Designing a minibinder against an F5/8 type C domain-containing protein

An exposed beta strand poses a mixed chemical problem: its backbone needs hydrogen-bond partners, while the nonpolar side chains around it are best shielded from water. The site on this F5/8 type C domain-containing protein from Terriglobia offers such a strand, with loops and charged groups nearby.

Target sequence: MAPLFLLPESVVRSNGASAASEVESGWRSAQLTLGITEIVEQESLDLVLEGSTDGTTWLHPPLAAFPQKFYAGTTALLFELPPDPPVRFLRVRWAVNRWGRGSLEPRFGIYVVLEPIA

Starting binder, 78 residues: RSLVELARLLFRRLARLLLRIARRILRRNGRGRRYFSVPFYGFRADYAYYNESGNLIVQVEFDDRAEEALRALARRAR

Structure prediction before any mutation:
């Protein structure tokens, strides 16, 4: 199965979410990759994977969450879903913060890819 | 055929193995986060746990070569 780009490489400067991506039901495990390609100093990124059965109401808590990120680099989460409810849509949602005295806005260059394992 | 496709196939097999190992470790040790290191070409598994949704999570770090391959794939898919 081909990789699914939940968020193509882009620059994020504020809180946001990706568009919903429809997925087949039947996969039970996947790799979720967060690549951080650009940063500025003294900022943080929190990014989570949300699932939905209908594409409009997003389940809580998130299916997976990356630890808070501060630096460039690539991290993956390998995860398994419980069997119910069947997830048909995915998106990523993130928060960015800046915690220094500088005048620069937050800036993360990121991409997020999902690849089902089984 | 391509080296990229072969590498993805091998990684998927390793990913399934890592998930099986993590599940066994967490069952034997109950709840909570368990730290372990499984170094391999291109990545290292750091820790595993069940999250609030009940999903098994294994965190993996990639080396520079694996990162570049994943990034190149991301750019081509655009």
């Amino acid at each position: 199965m081909a990789p699914l780009f939940l968020l193509p490489e882009s620059v994020v400067r504020s809180n946001g979410a990706s568009a919903a991506s429809e997925v087949e039901s039947g996969w039970r495990s996947a790799q979720l990759t967060l690549g951080i390609t650009e940063i500025v100093e003294q900022e943080s990124l929190d990014l989570v994977l949300e699932g939905s059965t209908d594409g409009t109401t997003w389940l809580h808590p998130p299916l997976a969450a990356f630890p808070q990120k501060f630096y460039a680099g690539t991290t993956a989460l390998l995860f398994e879903l419980p069997p119910d409810p069947p997830v048909r849509f995915l998106r990523v949602r993130w928060a960015v913060n800046r915690w220094g005295r500088g005048s620069l806005e937050p800036r993360f260059g990121i991409y997020v890819v999902l690849e089902p394992i089984a | 055929r391509s080296l990229v496709e072969l590498a993805r196939l091998l990684f998927r097999r390793l990913a399934r193995l890592l998930l099986r190992i993590a599940r066994r470790i967490l069952r034997r040790n109950g709840r909570g986060r368990r730290y372990f290191s499984v170094p391999f070409y291109g990545f290292r598994a750091d820790y595993a746990y069940y999250n609030e949704s009940g999903n098994l999570i294994v965190q993996v770090e990639f080396d520079d070569r694996a990162e570049e391959a994943l990034r190149a794939l991301a750019r081509r898919a655009r």

All structures here are computed, as is every verdict on whether binding rises, falls or holds; nothing is measured.

At the start, the binder's third strand pairs through Leu56, Val58 and Val60 with the backbone of target Glu80, Leu78 and Ala76. Its first helix covers target Leu78 and Ile117, and its second reaches target Phe5 and Tyr111. Each mutant alters the parent sequence, the best binder so far.

Carrying phenylalanine 11 to tyrosine and leucine 56 to phenylalanine, the binder is predicted to bind about as well as the parent sequence. In the parent, Phe11 of the first helix rests on target Gln31 and Leu78, and Leu56 lies against target Glu80. The mutant cannot be placed reliably, so its contacts are unknown. Neither mutation is kept.

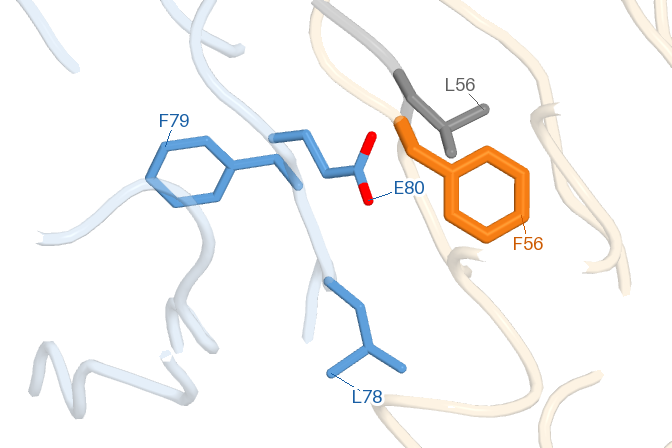
Leucine 56 to phenylalanine, overlaid on the parent's pose near target Leu78, Phe79 and Glu80, with the old side chain gray, the new one orange and target residues blue. Here and below, any dashes link polar atoms that lie close in one sampled model; the text goes by what most predictions agree on, which may be fewer bonds.

Consider arginine 12 to phenylalanine with leucine 56 to lysine. Predicted affinity is lowered. Phenylalanine cannot reproduce the hydrogen bond from binder Arg12 to the backbone of target Ile117, and lysine puts a charge on the pairing strand. Either could hurt, but the modeled pose is uncertain. Both are dropped.

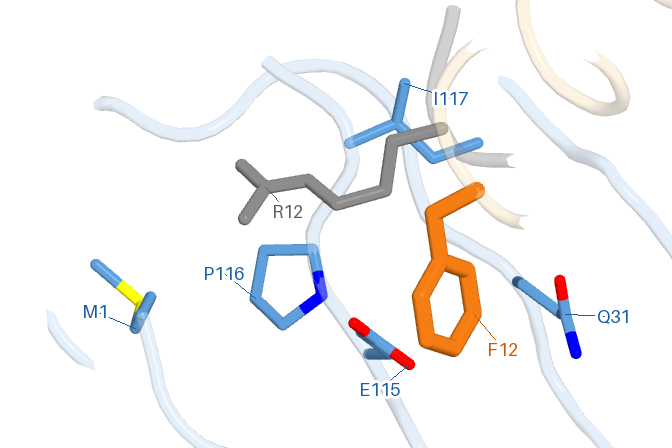
Arginine 12 to phenylalanine, overlaid on the parent's pose near target Glu115, Pro116 and Ile117.

For the mutant with glutamate 52 to valine and glutamine 59 to isoleucine, computed affinity stays about level. Binder loop position 52 touches target Pro61 either way, and Ile59 keeps target Pro67 and Leu77 but loses Thr75. Binder Arg78 gains a salt bridge to target Glu9, while binder Arg12 and Ser53 lose hydrogen bonds. These changes may offset each other, and the parent stands.

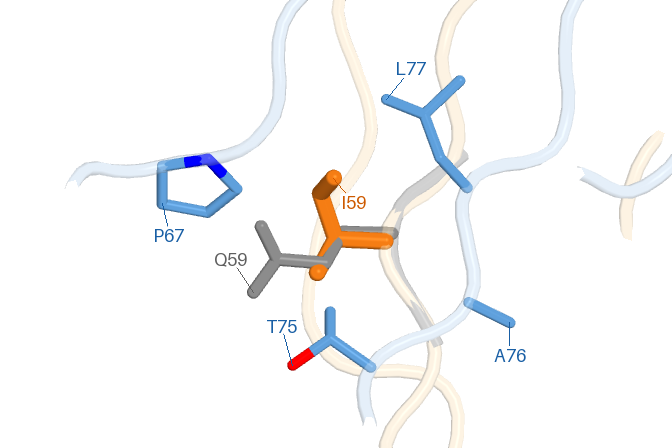
Glutamine 59 to isoleucine beside target Pro67, Thr75 and Leu77.

Here arginine 8 to methionine and valine 60 to glutamate lower predicted binding. Methionine cannot form the salt bridge that binder Arg8 makes with target Glu115, and glutamate brings charge to where Val60 covers target Leu78. Both are plausible costs, though no dependable pose emerges. The pair is discarded.

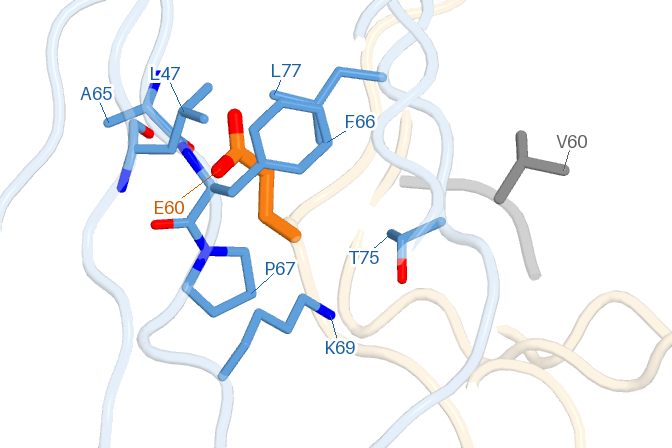
Valine 60 to glutamate, overlaid on the parent's pose, with target Pro67, Thr75 and Leu77.

The modeling suggests that arginine 16 to glutamine with leucine 73 to lysine leaves binding essentially unchanged. In the parent, Arg16 packs and hydrogen-bonds at target Ile117, and Leu73 of the second helix touches target Pro3. Long polar side chains might serve at both places, but the mutant's placement is unresolved. The parent remains.

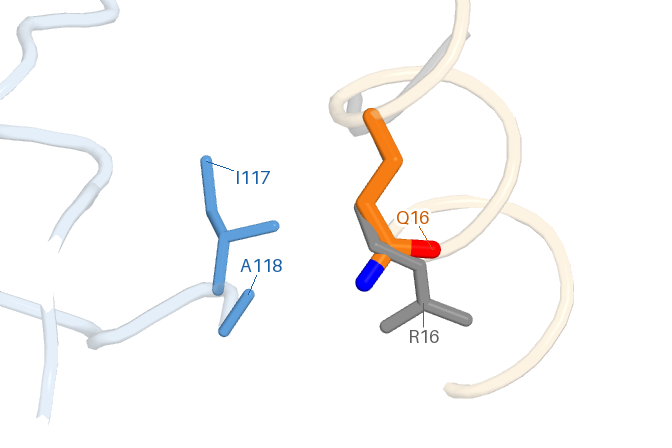
Arginine 16 to glutamine near target Ile117 and Ala118.

With arginine 12 to tryptophan and tyrosine 49 to leucine, the binder forms a weaker predicted interaction than the parent sequence. Arg12 again gives way to a bulky ring, while Tyr49, on the second strand, only grazes target Ala65. No reliable pose separates their effects, and neither mutation is retained.

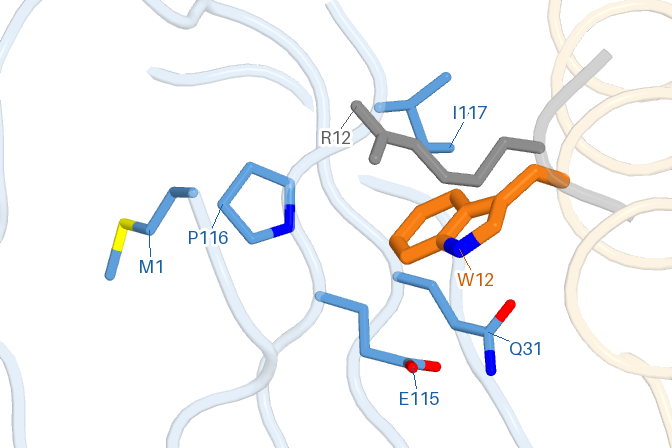
Arginine 12 to tryptophan near target Glu115, Pro116 and Ile117.

Consider tyrosine 49 to isoleucine alone. Computed affinity is lowered, and the mutation is rejected. The faint contact with target Ala65 hardly explains this, and the new pose is uncertain. Since both aliphatic replacements appear in weaker mutants, the tyrosine ring may support the binder's own fold.

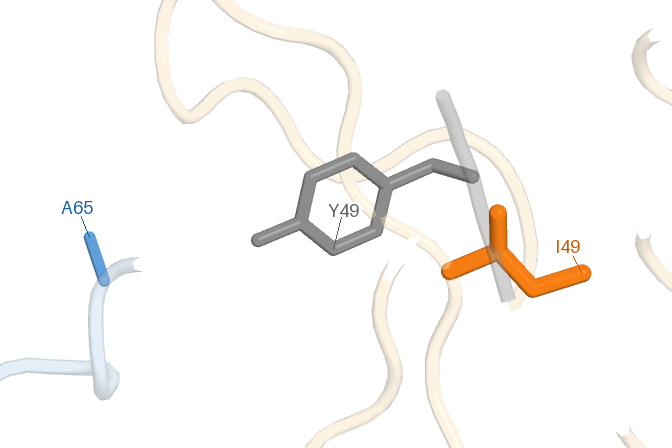
Tyrosine 49 to isoleucine near target Ala65.

For the mutant with phenylalanine 43 to tyrosine and alanine 74 to valine, predicted affinity rises. Phe43, on the second strand, has no lasting target contact, whereas the tyrosine hydroxyl can hydrogen-bond to target Gln31 and does so here. In the second helix, Val74 keeps alanine's contact with target Tyr111 and also reaches Phe5, probably filling nonpolar space. Either may contribute, and both enter the parent sequence.

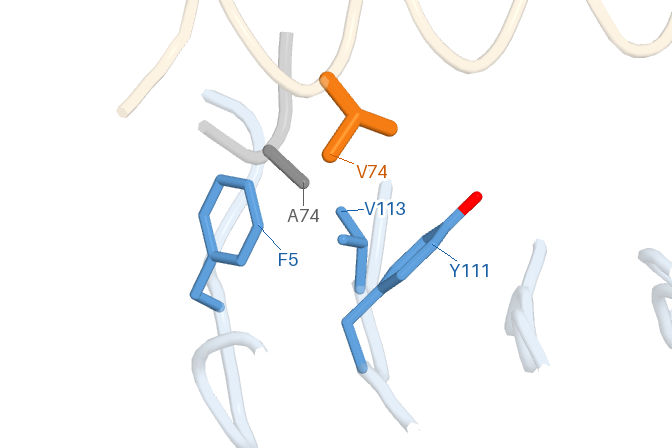
Alanine 74 to valine among target Phe5, Tyr111 and Val113.

Here serine 53 to arginine and asparagine 55 to isoleucine raise computed binding. In the parent, Ser53 only brushes the target loop; the longer arginine hydrogen-bonds to the backbone of target His60 and Pro61 and lies against Pro61 and Leu63. Ile55 gives up asparagine's hydrogen bond to target Leu63 but nestles among Leu63, Phe79 and Pro82, surroundings that should suit hydrocarbon. Both carry forward.

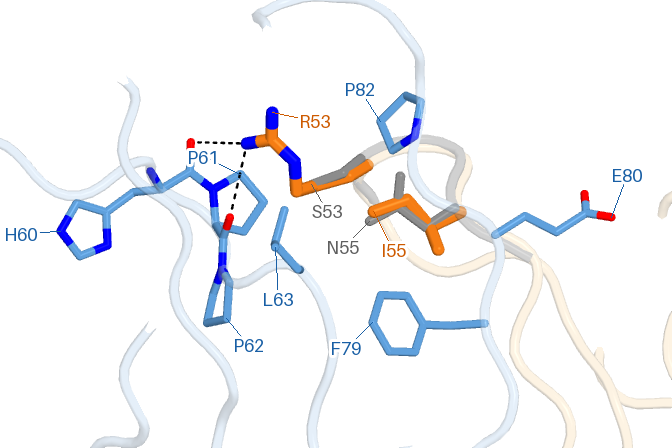
Serine 53 to arginine and asparagine 55 to isoleucine beside target His60, Pro61, Leu63, Phe79 and Pro82.

The modeled complex suggests that glutamine 59 to glutamate with leucine 70 to isoleucine tightens binding. Glu59 touches target Pro67 and Leu77 just as glutamine does, and position 70 of the second helix remains marginal, grazing target Thr33. These contacts do not account for the gain, though binder Arg53 and Arg78 newly touch target Leu59 and Phe5, respectively. Both mutations are kept.

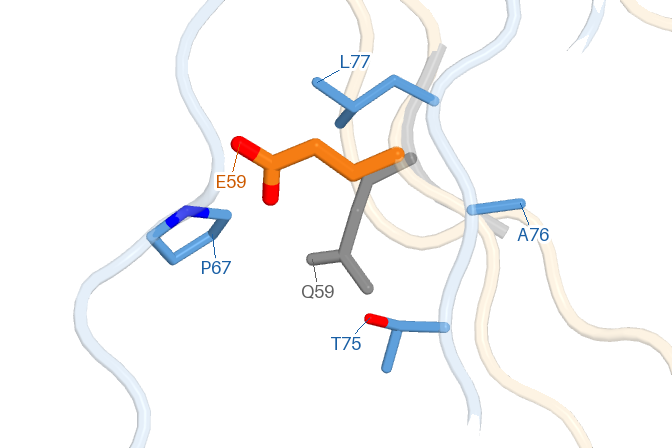
Glutamine 59 to glutamate beside target Pro67 and Leu77.

Carrying arginine 16 to serine and phenylalanine 62 to tryptophan, the binder is expected to bind more weakly than the parent sequence. Short Ser16 loses target Ala118 and scarcely reaches Ile117. Phe62 spans target Thr74, Thr75 and Ala76, but Trp62 retains only Thr74, and binder Glu67 loses its hydrogen bonds to that residue. The larger ring may fit poorly at this end of the strand. Neither is kept.

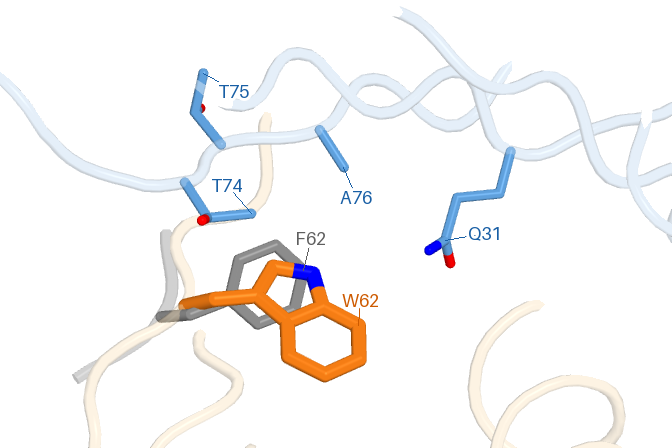
Phenylalanine 62 to tryptophan near target Thr74, Thr75 and Ala76.

Consider arginine 16 to phenylalanine with asparagine 51 to leucine. Predicted affinity is sharply lowered. A rigid ring replaces the flexible chain lying on target Ile117 and Ala118, and leucine cannot make the hydrogen bond from binder Asn51 to the backbone of target Leu63. Without a trustworthy pose, the cause stays open. The parent stands.

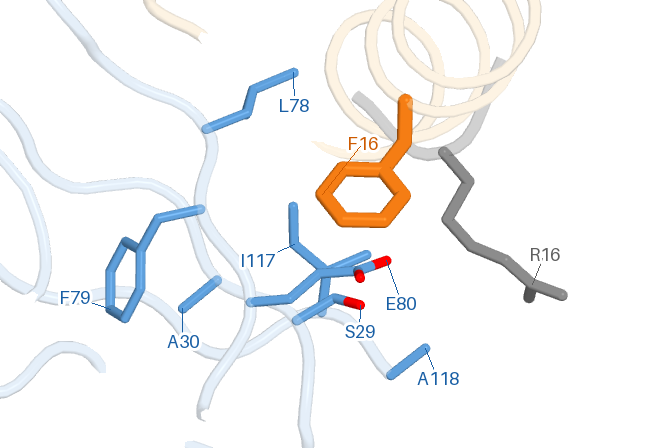
Arginine 16 to phenylalanine near target Leu78, Ile117 and Ala118.

For the mutant with arginine 71 to leucine and arginine 78 to glutamine, computed affinity rises. Arg71 in the second helix barely reaches target Tyr111, whereas Leu71 settles against it and Thr37, plausibly a better match for the aromatic surface. Terminal Gln78 keeps arginine's contact with target Phe5 and adds packing and a hydrogen bond at target Glu9. Both are adopted.

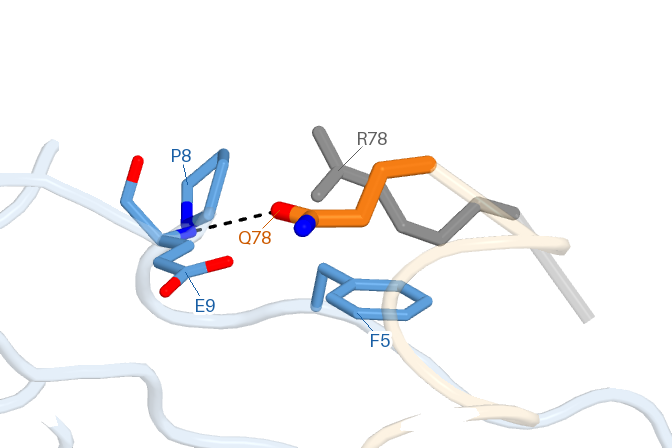
Arginine 78 to glutamine beside target Phe5, Pro8 and Glu9.

Here proline 39 to arginine raises predicted binding and joins the parent sequence. Neither residue makes lasting contact with the target, so the interface offers no explanation. Position 39 lies in the binder's first strand, and removing proline may help that strand form.

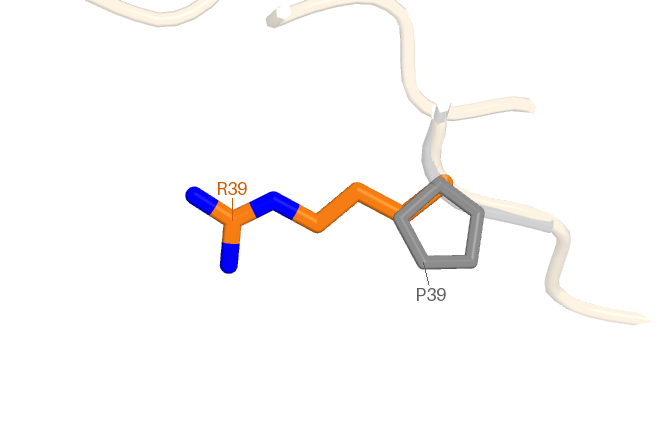
Proline 39 to arginine, with no target residue close enough to draw.

The modeled complex suggests that arginine 53 to phenylalanine with glutamate 67 to histidine greatly loosens binding. His67 preserves glutamate's contacts with target Gly73 and Thr74, hydrogen bonds included. Phe53 lies along the target loop but forfeits the hydrogen bonds to the His60 and Pro61 backbone. That loss is the likelier cause, although the mutations are not tested separately. Both are discarded.

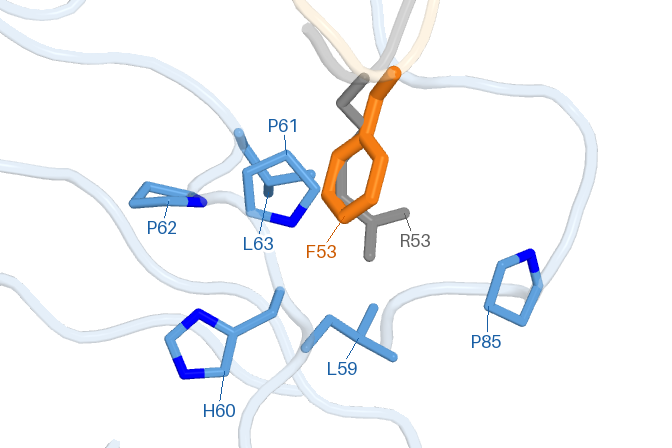
Arginine 53 to phenylalanine beside target Leu59, His60, Pro61, Pro62 and Leu63.

With phenylalanine 11 to arginine and aspartate 63 to threonine, the binder forms a far weaker predicted interaction than the parent sequence. Neither original residue holds a steady target contact at this stage. Arg11 gains a salt bridge to target Glu115, and loop residue Thr63 gains nothing. Binder Leu19, Leu71 and Gln78 all lose contacts, so the helices may have shifted. The mutant is set aside.

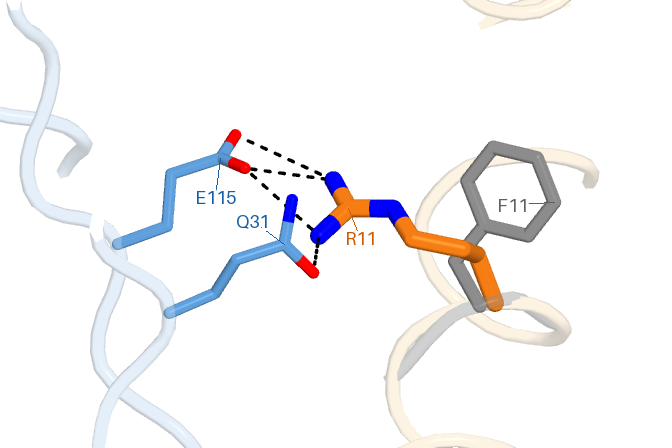
Phenylalanine 11 to arginine near target Gln31 and Glu115.

The best design is therefore the parent that gained Arg39, also carrying Tyr43, Arg53, Ile55, Glu59, Ile70, Leu71, Val74 and Gln78. It is predicted to bind far better than the starting binder, with a confidently modeled interface.

Final sequence: RSLVELARLLFRRLARLLLRIARRILRRNGRGRRYFSVRFYGYRADYAYYNERGILIVEVEFDDRAEEAILALVRRAQ

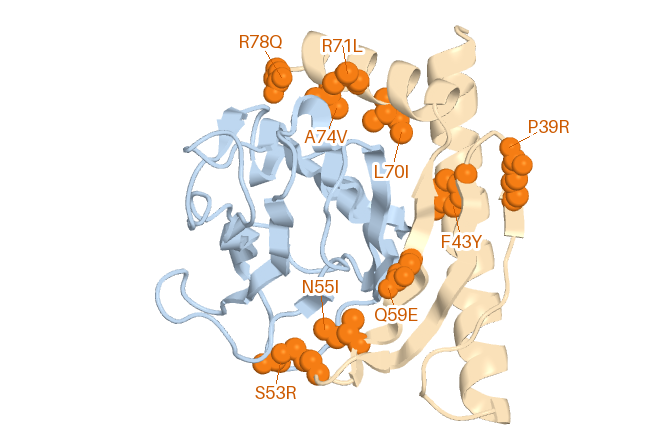
The final complex, with the target pale blue, the binder pale orange and side chains that differ from the start as orange spheres.

The predictions favor a binder whose Leu56, Val58, Val60 and Phe62 pair along the target strand from Glu80 to Thr74, with Ala15, Leu18 and Leu19 covering target Leu78. They favor aliphatic side chains at binder position 55, against target Leu63 and Phe79, and at 71 and 74, against target Tyr111. Around this core, binder Asn51, Arg53, Glu67 and Gln78 hydrogen-bond to target backbone, while Arg8, Arg23 and Arg75 meet target Glu115, Glu80 and Glu9.

The models argue against isoleucine at binder position 49 and proline at 39. Paired mutations give less certain warnings against aromatic rings at 12, 16 and 53, tryptophan at 62, charge at 56 or 60, and trading Phe11 for a salt bridge.